Mutations in a minibinder designed against a Magnetococcus BadM/Rrf2 family transcriptional regulator

Target sequence: MLRLSRMTDYGTLVMMHMAKAPERVHSASEIAQHTKLPEPSVRKVLKIMVRAELLCSVRGLKGGYRLAKLPLEISLEALITALEGTAVAITDCCDDEQTDHCEQFDACHMRPHWVVINEAIRHALQGVTVQDLLSSADPTS

Starting binder sequence: MLPMELKALAKRKFLEAARKFREAKTARELEGLIREARRQVRELAREARRIGSKPVFNYIDTAGNDLLAAGERLLSEKRAEEAARQ

Co-folded model of the target and the binder:
């Protein structure tokens, strides 16, 4: 079963909040207040997303974070990859950079099939953007 | 045109416009790109209304306005840069 980390859950909530006003600068405390997430967790995901170039930091008294890309430019695949730290995969055995860590890799007869399945999932996630999520969640859409 | 085809067209055009905004070398060039993008947003929104798809219209309206707002911010920054060189 595909399971996303708590980091991905929190980062997605933060991104959805910020993407409602993509040109605004958002402080970590403002984000934590609106998302009802612990502020240390918000700061952690913000740093991760800045490192992935999904956000940029803004200096000064009115400083904080802003989207570096438009919501329509941010695929779910890119967002999840940034927050998970690795490419999206159903199983560890299908991550090419992690294949040396799979204890059953050489004996696994299912690996070629899981590679195909993981690629299909990755492509589907590349086709869905943050903008798509915003549009589907808005009851006035 | 089918609603999903119009949405895909709009997404492609908005992605291209965003790319052009970032690659613009002068404020004058960026002004022209924003005018073109504004015209495209209006034309796409009109088509969405003509075919009767509220979801596609709302996508175009929301994504298009965000694109134009980003363009205006980039334009303000580029104008400030050009003024500072004088």
């Amino acid at each position: 079963m595909l399971r996303l980390s708590r980091m991905t859950d929190y980062g997605t909530l933060v991104m959805m909040h910020m993407a409602k006003a993509p040109e605004r600068v958002h402080s970590a405390s403002e984000i934590a207040q609106h998302t009802k997430l612990p502020e240390p967790s918000v700061r952690k995901v913000l740093k991760i997303m800045v490192r992935a170039e999904l956000l940029c930091s803004v200096r000064g008294l009115k400083g904080g974070y802003r989207l570096a890309k438009l919501p329509l430019e941010i695929s779910l695949e890119a967002l999840i990859t940034a927050l998970e730290g690795t490419a999206v995969a159903i199983t560890d055995c299908c991550d090419d950079e992690q294949t040396d860590h799979c204890e059953q890799f050489d004996a696994c007869h299912m690996r070629p099939h899981w590679v195909v399945i993981n690629e299909a999932i990755r492509h589907a996630l590349q086709g869905v953007t943050v903008q798509d999520l915003l549009s589907s969640a808005d009851p006035t859409s | 045109m089918l609603p999903m085809e119009l949405k895909a067209l709009a997404k492609r055009k908005f992605l291209e416009a965003a790319r052009k905004f970032r690659e613009a070398k002068t404020a004058r060039e960026l002004e022209g790109l924003i005018r073109e993008a504004r015209r495209q947003v209006r034309e796409l929104a009109r088509e969405a209304r003509r075919i009767g798809s509220k979801p596609v219209f709302n996508y175009i309206d929301t994504a298009g306005n965000d694109l134009l707002a980003a363009g205006e911010r980039l334009l303000s920054e580029k104008r400030a840069e050009e003024a500072a060189r004088q």

The target site comprises helical residues A19, P71, L72, E73, G127, Q131, D132, L134 and S135, strand residue R66, and loop residues P22, E23, A68, K69, L70 and T129. The 86-residue binder meets it with helices 1 and 3. All structures and binding outcomes here are computed; none is measured experimentally. Each variant is built on and compared with the reference, the best design so far.

Introducing D66F, A69G, R73Y and E77D into helix 3 sharply decreases predicted affinity. In the reference, binder D66 rests against target P22, binder R73 forms a salt bridge with target E23, and binder A69 and E77 are peripheral. The variant has no reliable bound model. Losing the salt bridge and placing glycine in a helix may both contribute.

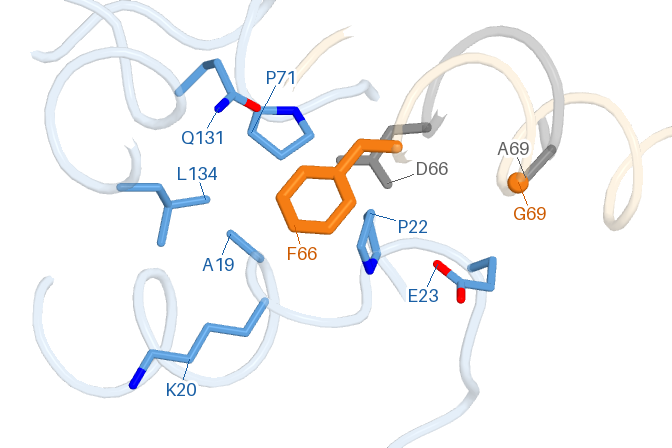
D66F and A69G near target P22, E23 and Q131, with old side chains gray, new ones orange and target residues blue. Throughout, dashed lines are the polar contacts of just the one model drawn; a bond that most other predictions lack is treated as absent in the text.

For T62D, the predicted binding outlook is likely neutral. Threonine and aspartate both only graze target Q131 from helix 3, so the added charge finds no firm partner.

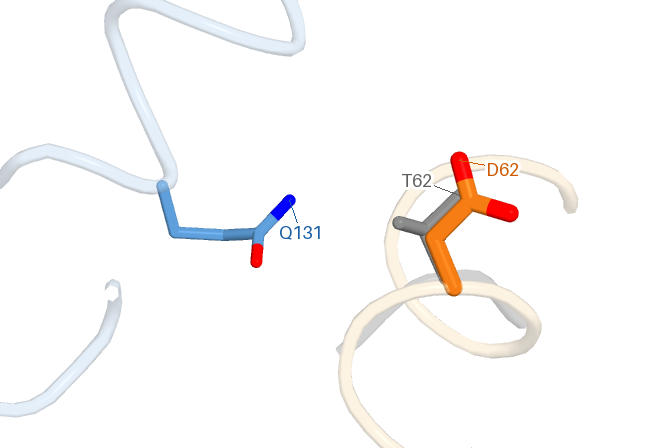
T62D beside target Q131.

After N58F, modelled binding remains comparable. The helix 3 asparagine brushes target T140, and phenylalanine brushes target D138 and S141. This polar chain end appears to offer an aromatic ring little to bury against.

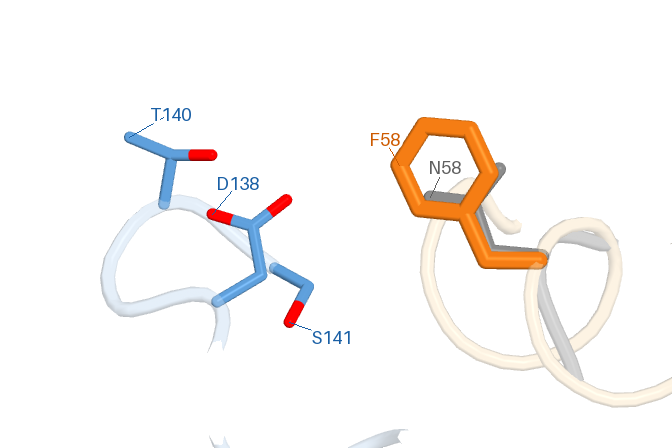
N58F with target D138, T140 and S141.

Introducing D66N increases predicted affinity, and the variant becomes the reference. Asparagine keeps the contact with target P22 and adds a hydrogen bond to target Q131. Binder T62 now hydrogen-bonds to target Q131 and S135, and binder Y59 reaches S135. The amide is similar in size to the carboxylate but is uncharged and can donate hydrogen bonds, which may let helix 3 seat more closely.

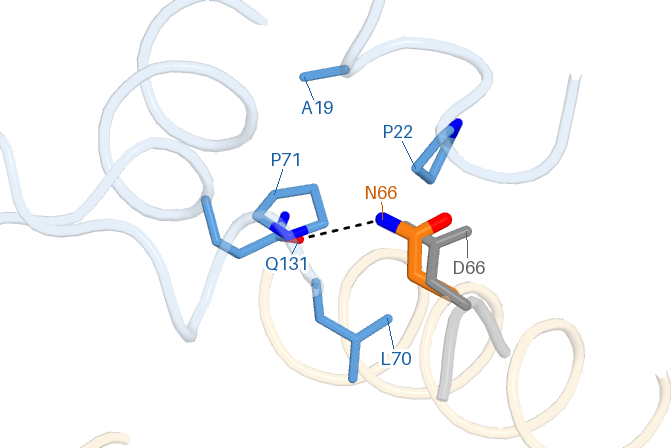
D66N with target A19, P22, L70, P71 and Q131.

The computed outlook for F14I in helix 1 is likely neutral. Either side chain lies against target L72, suggesting that an aromatic ring is unnecessary. Binder K11 gains contact with L72, while binder Y59 and T62 lose their contacts with target S135 and binder A70 loses target L70.

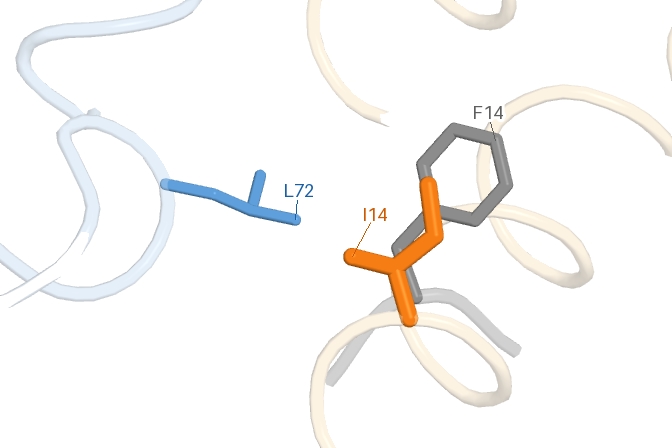
F14I beside target L72.

With E43D, A45L, T62D and A70L together, predicted binding improves, and all four are carried into the new reference. Binder positions 43 and 45, in helix 2, make no stable target contact before or after. Binder D62 keeps the hydrogen bond to target Q131 but not that to S135. At binder position 70, leucine retains alanine's contact with target L70 and extends to target E23. This fuller packing is a plausible source of the gain, particularly as T62D alone is neutral in the starting design, but no variant isolates A70L.

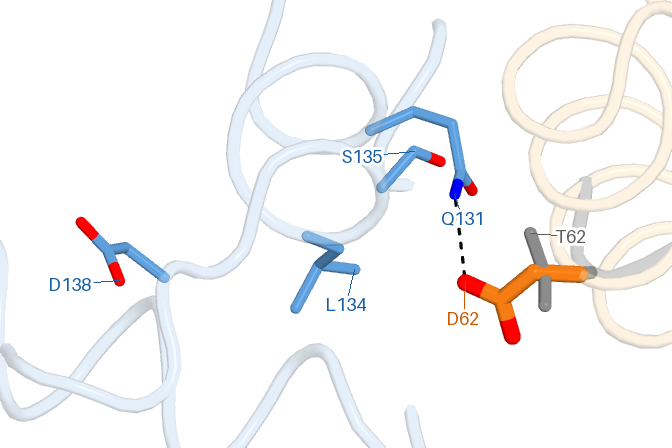
T62D with target Q131, L134, S135 and D138.

Introducing R42Q, D62N, A69G and L70I greatly decreases expected affinity. Binder position 42 remains off the interface and 69 marginal, while binder N62 and I70 keep their predecessors' partners. Binder R73, however, loses its salt bridge with target E23. Glycine and β-branched isoleucine favor helices less than the residues they replace, so this pair may disturb helix 3 just ahead of R73.

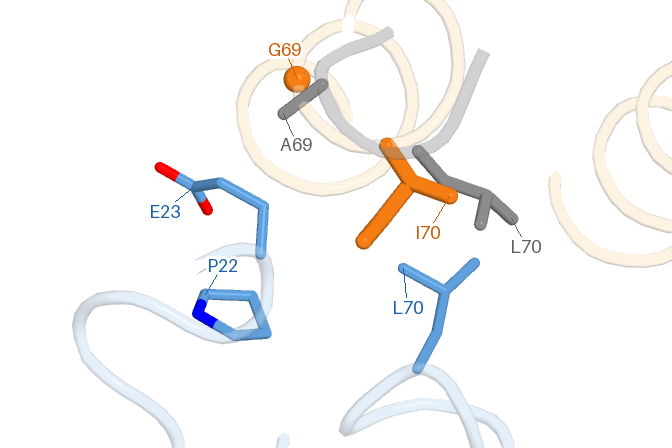
L70I and A69G near target P22, E23 and L70.

For V41A, the modelled outlook is likely neutral. Neither side chain at this helix 2 position engages the target consistently, which fits the lack of effect.

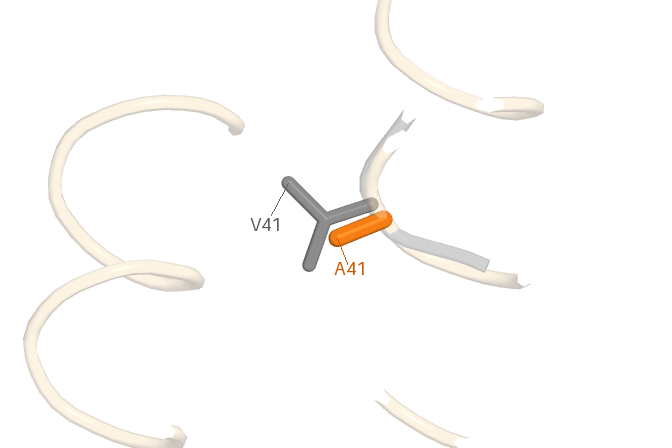
V41A, with no target residue close enough to be shown.

Predicted binding after Y59H remains comparable. Like tyrosine, histidine lies against target Q131 and D132. It also hydrogen-bonds to target S135, and binder K11 gains contact with target L72. Either polar ring seems to suit this surface, and the added contacts bring no evident benefit.

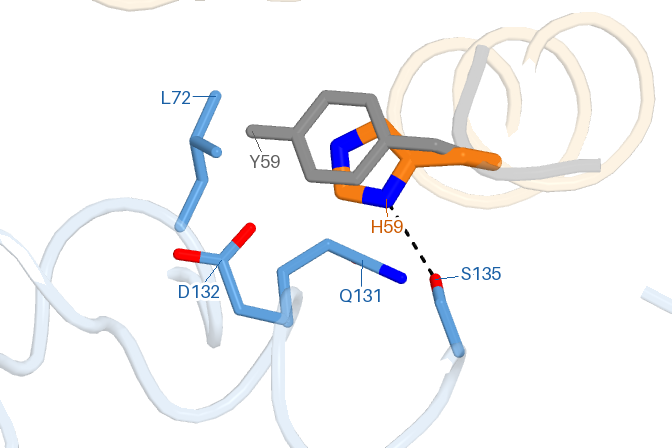
Y59H with target L72, Q131, D132 and S135.

Introducing L15F, R22N, Y59H and D62H markedly decreases computed affinity. Binder F15 keeps leucine's contacts with target L72 and E73, and binder H59 behaves as it does alone. Binder H62 retains the hydrogen bond to target Q131 and reaches target L134. The clear loss is in helix 1, where the short, neutral N22 cannot replace the salt bridge from binder R22 to target E73. That is the likeliest cause, although R22N is not tested separately.

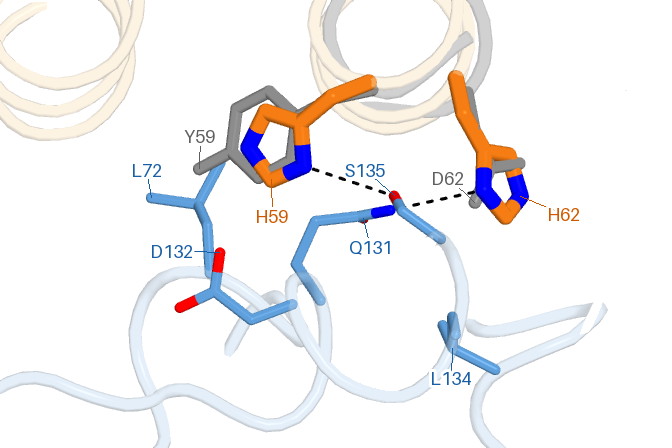
Y59H and D62H with target L72, Q131, D132, L134 and S135.

The predicted outlook for A69S is likely neutral. Serine sits more closely against target E23 than alanine does, but its hydroxyl forms no hydrogen bond to the target.

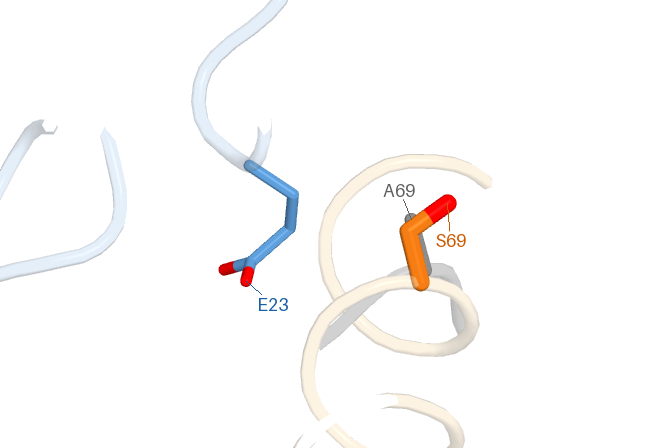
A69S beside target E23.

After K11L, D62T, N66D and L70K, modelled binding deteriorates severely. Binder L11 settles against target L72, which lysine only skims. Binder K70 keeps leucine's contacts and adds a hydrogen bond to the target A68 backbone. However, binder positions 62 and 66 revert to their starting residues, and both lose their hydrogen bonds to target Q131. Given the earlier gain from D66N alone, its reversal probably accounts for part of the decline.

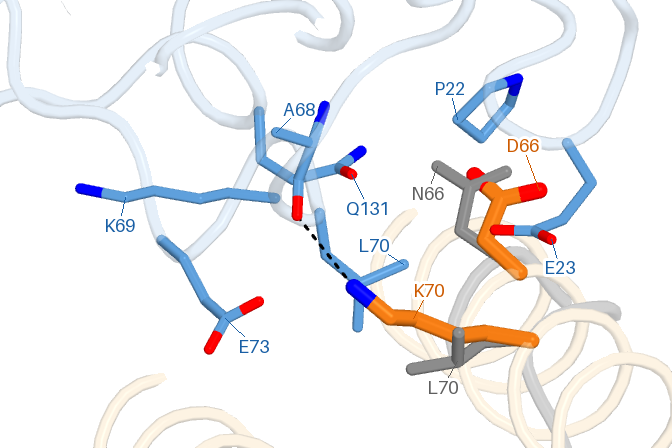
N66D and L70K among target P22, E23, A68, L70 and Q131.

Introducing A8R leaves predicted affinity essentially unchanged. Despite its length and charge, arginine finds no lasting target partner from this helix 1 position, and neither does alanine. Binder A69 gains closer contact with target E23, to no apparent effect.

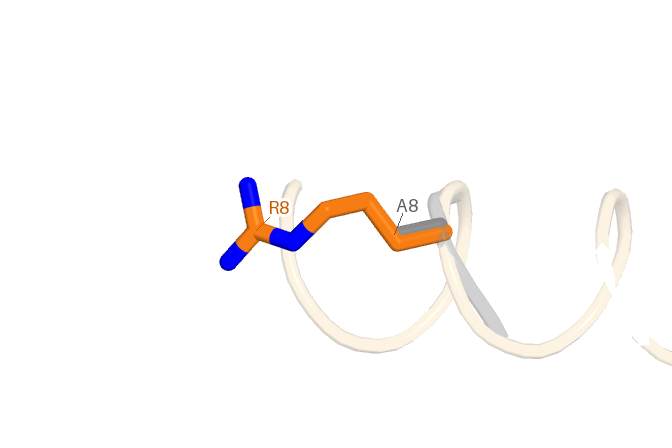
A8R, with no target residue near enough to be drawn.

For L15H, A18E, R22E and L70G, the computed outlook is strongly negative, and the variant cannot be placed reliably on the target. In the reference, binder L15 covers target L72 and E73, binder A18 lies at the edge of target L70 and E73, and binder R22 pairs with E73. The mutations put a polar ring at a hydrophobic contact and two carboxylates where they would probably repel target E73. Glycine also removes the side chain facing target E23 and L70. These effects cannot be separated.

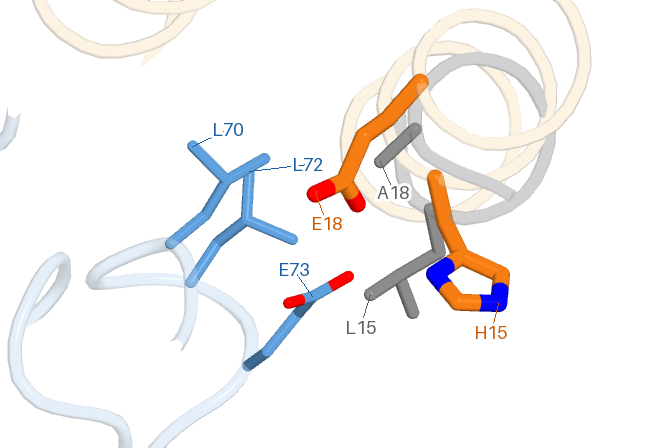
L15H and A18E near target L70, L72 and E73.

Predicted binding after A63I deteriorates. Alanine sits against target Q131, and isoleucine additionally reaches target L72, as does binder K11. Yet binder K7 loses its salt bridge with target D132, binder F14 loses target L72, and binder Y59 loses target Q131. The bulkier helix 3 side chain appears to displace its neighbors in an already filled space.

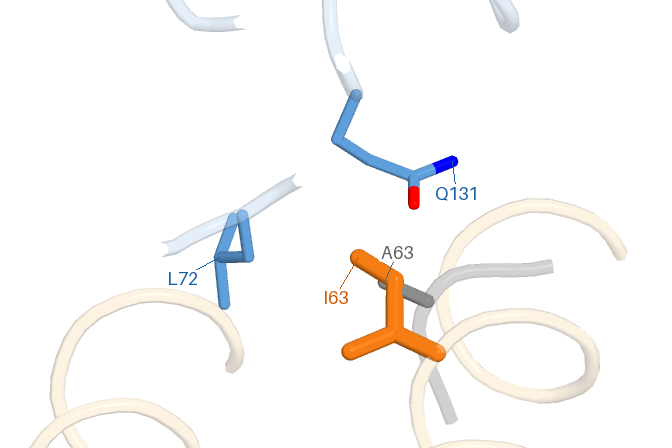
A63I with target L72 and Q131.

Introducing L70R leaves expected affinity about the same. Arginine preserves leucine's contacts with target E23 and L70, adds a salt bridge to E23, and hydrogen-bonds to the backbone of target L67 and A68. Binder R73 loses its packing against E23, so the two arginines may compete for this glutamate. The reference is retained.

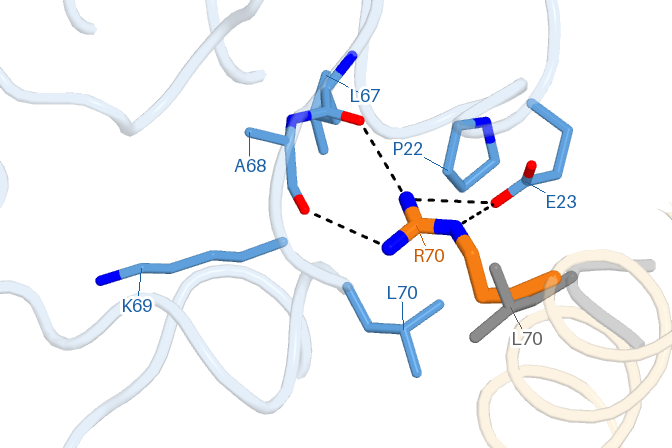
L70R with target P22, E23, L67, A68, K69 and L70.

The best design carries E43D, A45L, T62D, D66N and A70L. It is predicted to bind far better than the starting design, and its interface is modelled with confidence.

Final binder sequence: MLPMELKALAKRKFLEAARKFREAKTARELEGLIREARRQVRDLLREARRIGSKPVFNYIDDAGNNLLALGERLLSEKRAEEAARQ

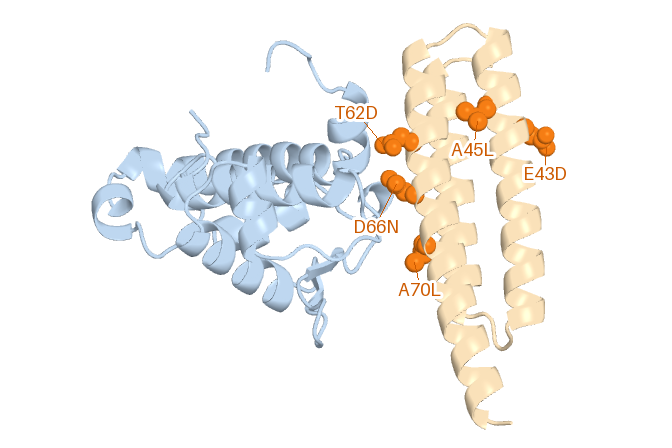
The final complex, with the target pale blue, the binder pale orange and side chains that differ from the start as orange spheres.

Overall, the predictions favor a hydrophobic center flanked by polar and charged contacts. Binder positions 14, 15 and 67 present nonpolar side chains to target L72 and L70, with phenylalanine or isoleucine serving at 14. Binder position 70 accommodates leucine or arginine, both of which span target L70 and E23. Around target Q131, the models favor asparagine at binder position 66, the only individually demonstrated gain, along with a hydrogen-bonding residue at 62, a polar ring at 59 and a small alanine at 63. Binder K7, R22 and R73 supply positive charges for target D132, E73 and E23, respectively.

The predictions disfavor isoleucine at binder position 63 and aspartate at 66. Less certainly, because the evidence comes from combined mutations, they argue against removing binder R22 or R73, adding acidic residues near target E73, and placing glycine in helix 3. The single mutations at binder positions 8, 41, 58 and 69 bring no computed advantage.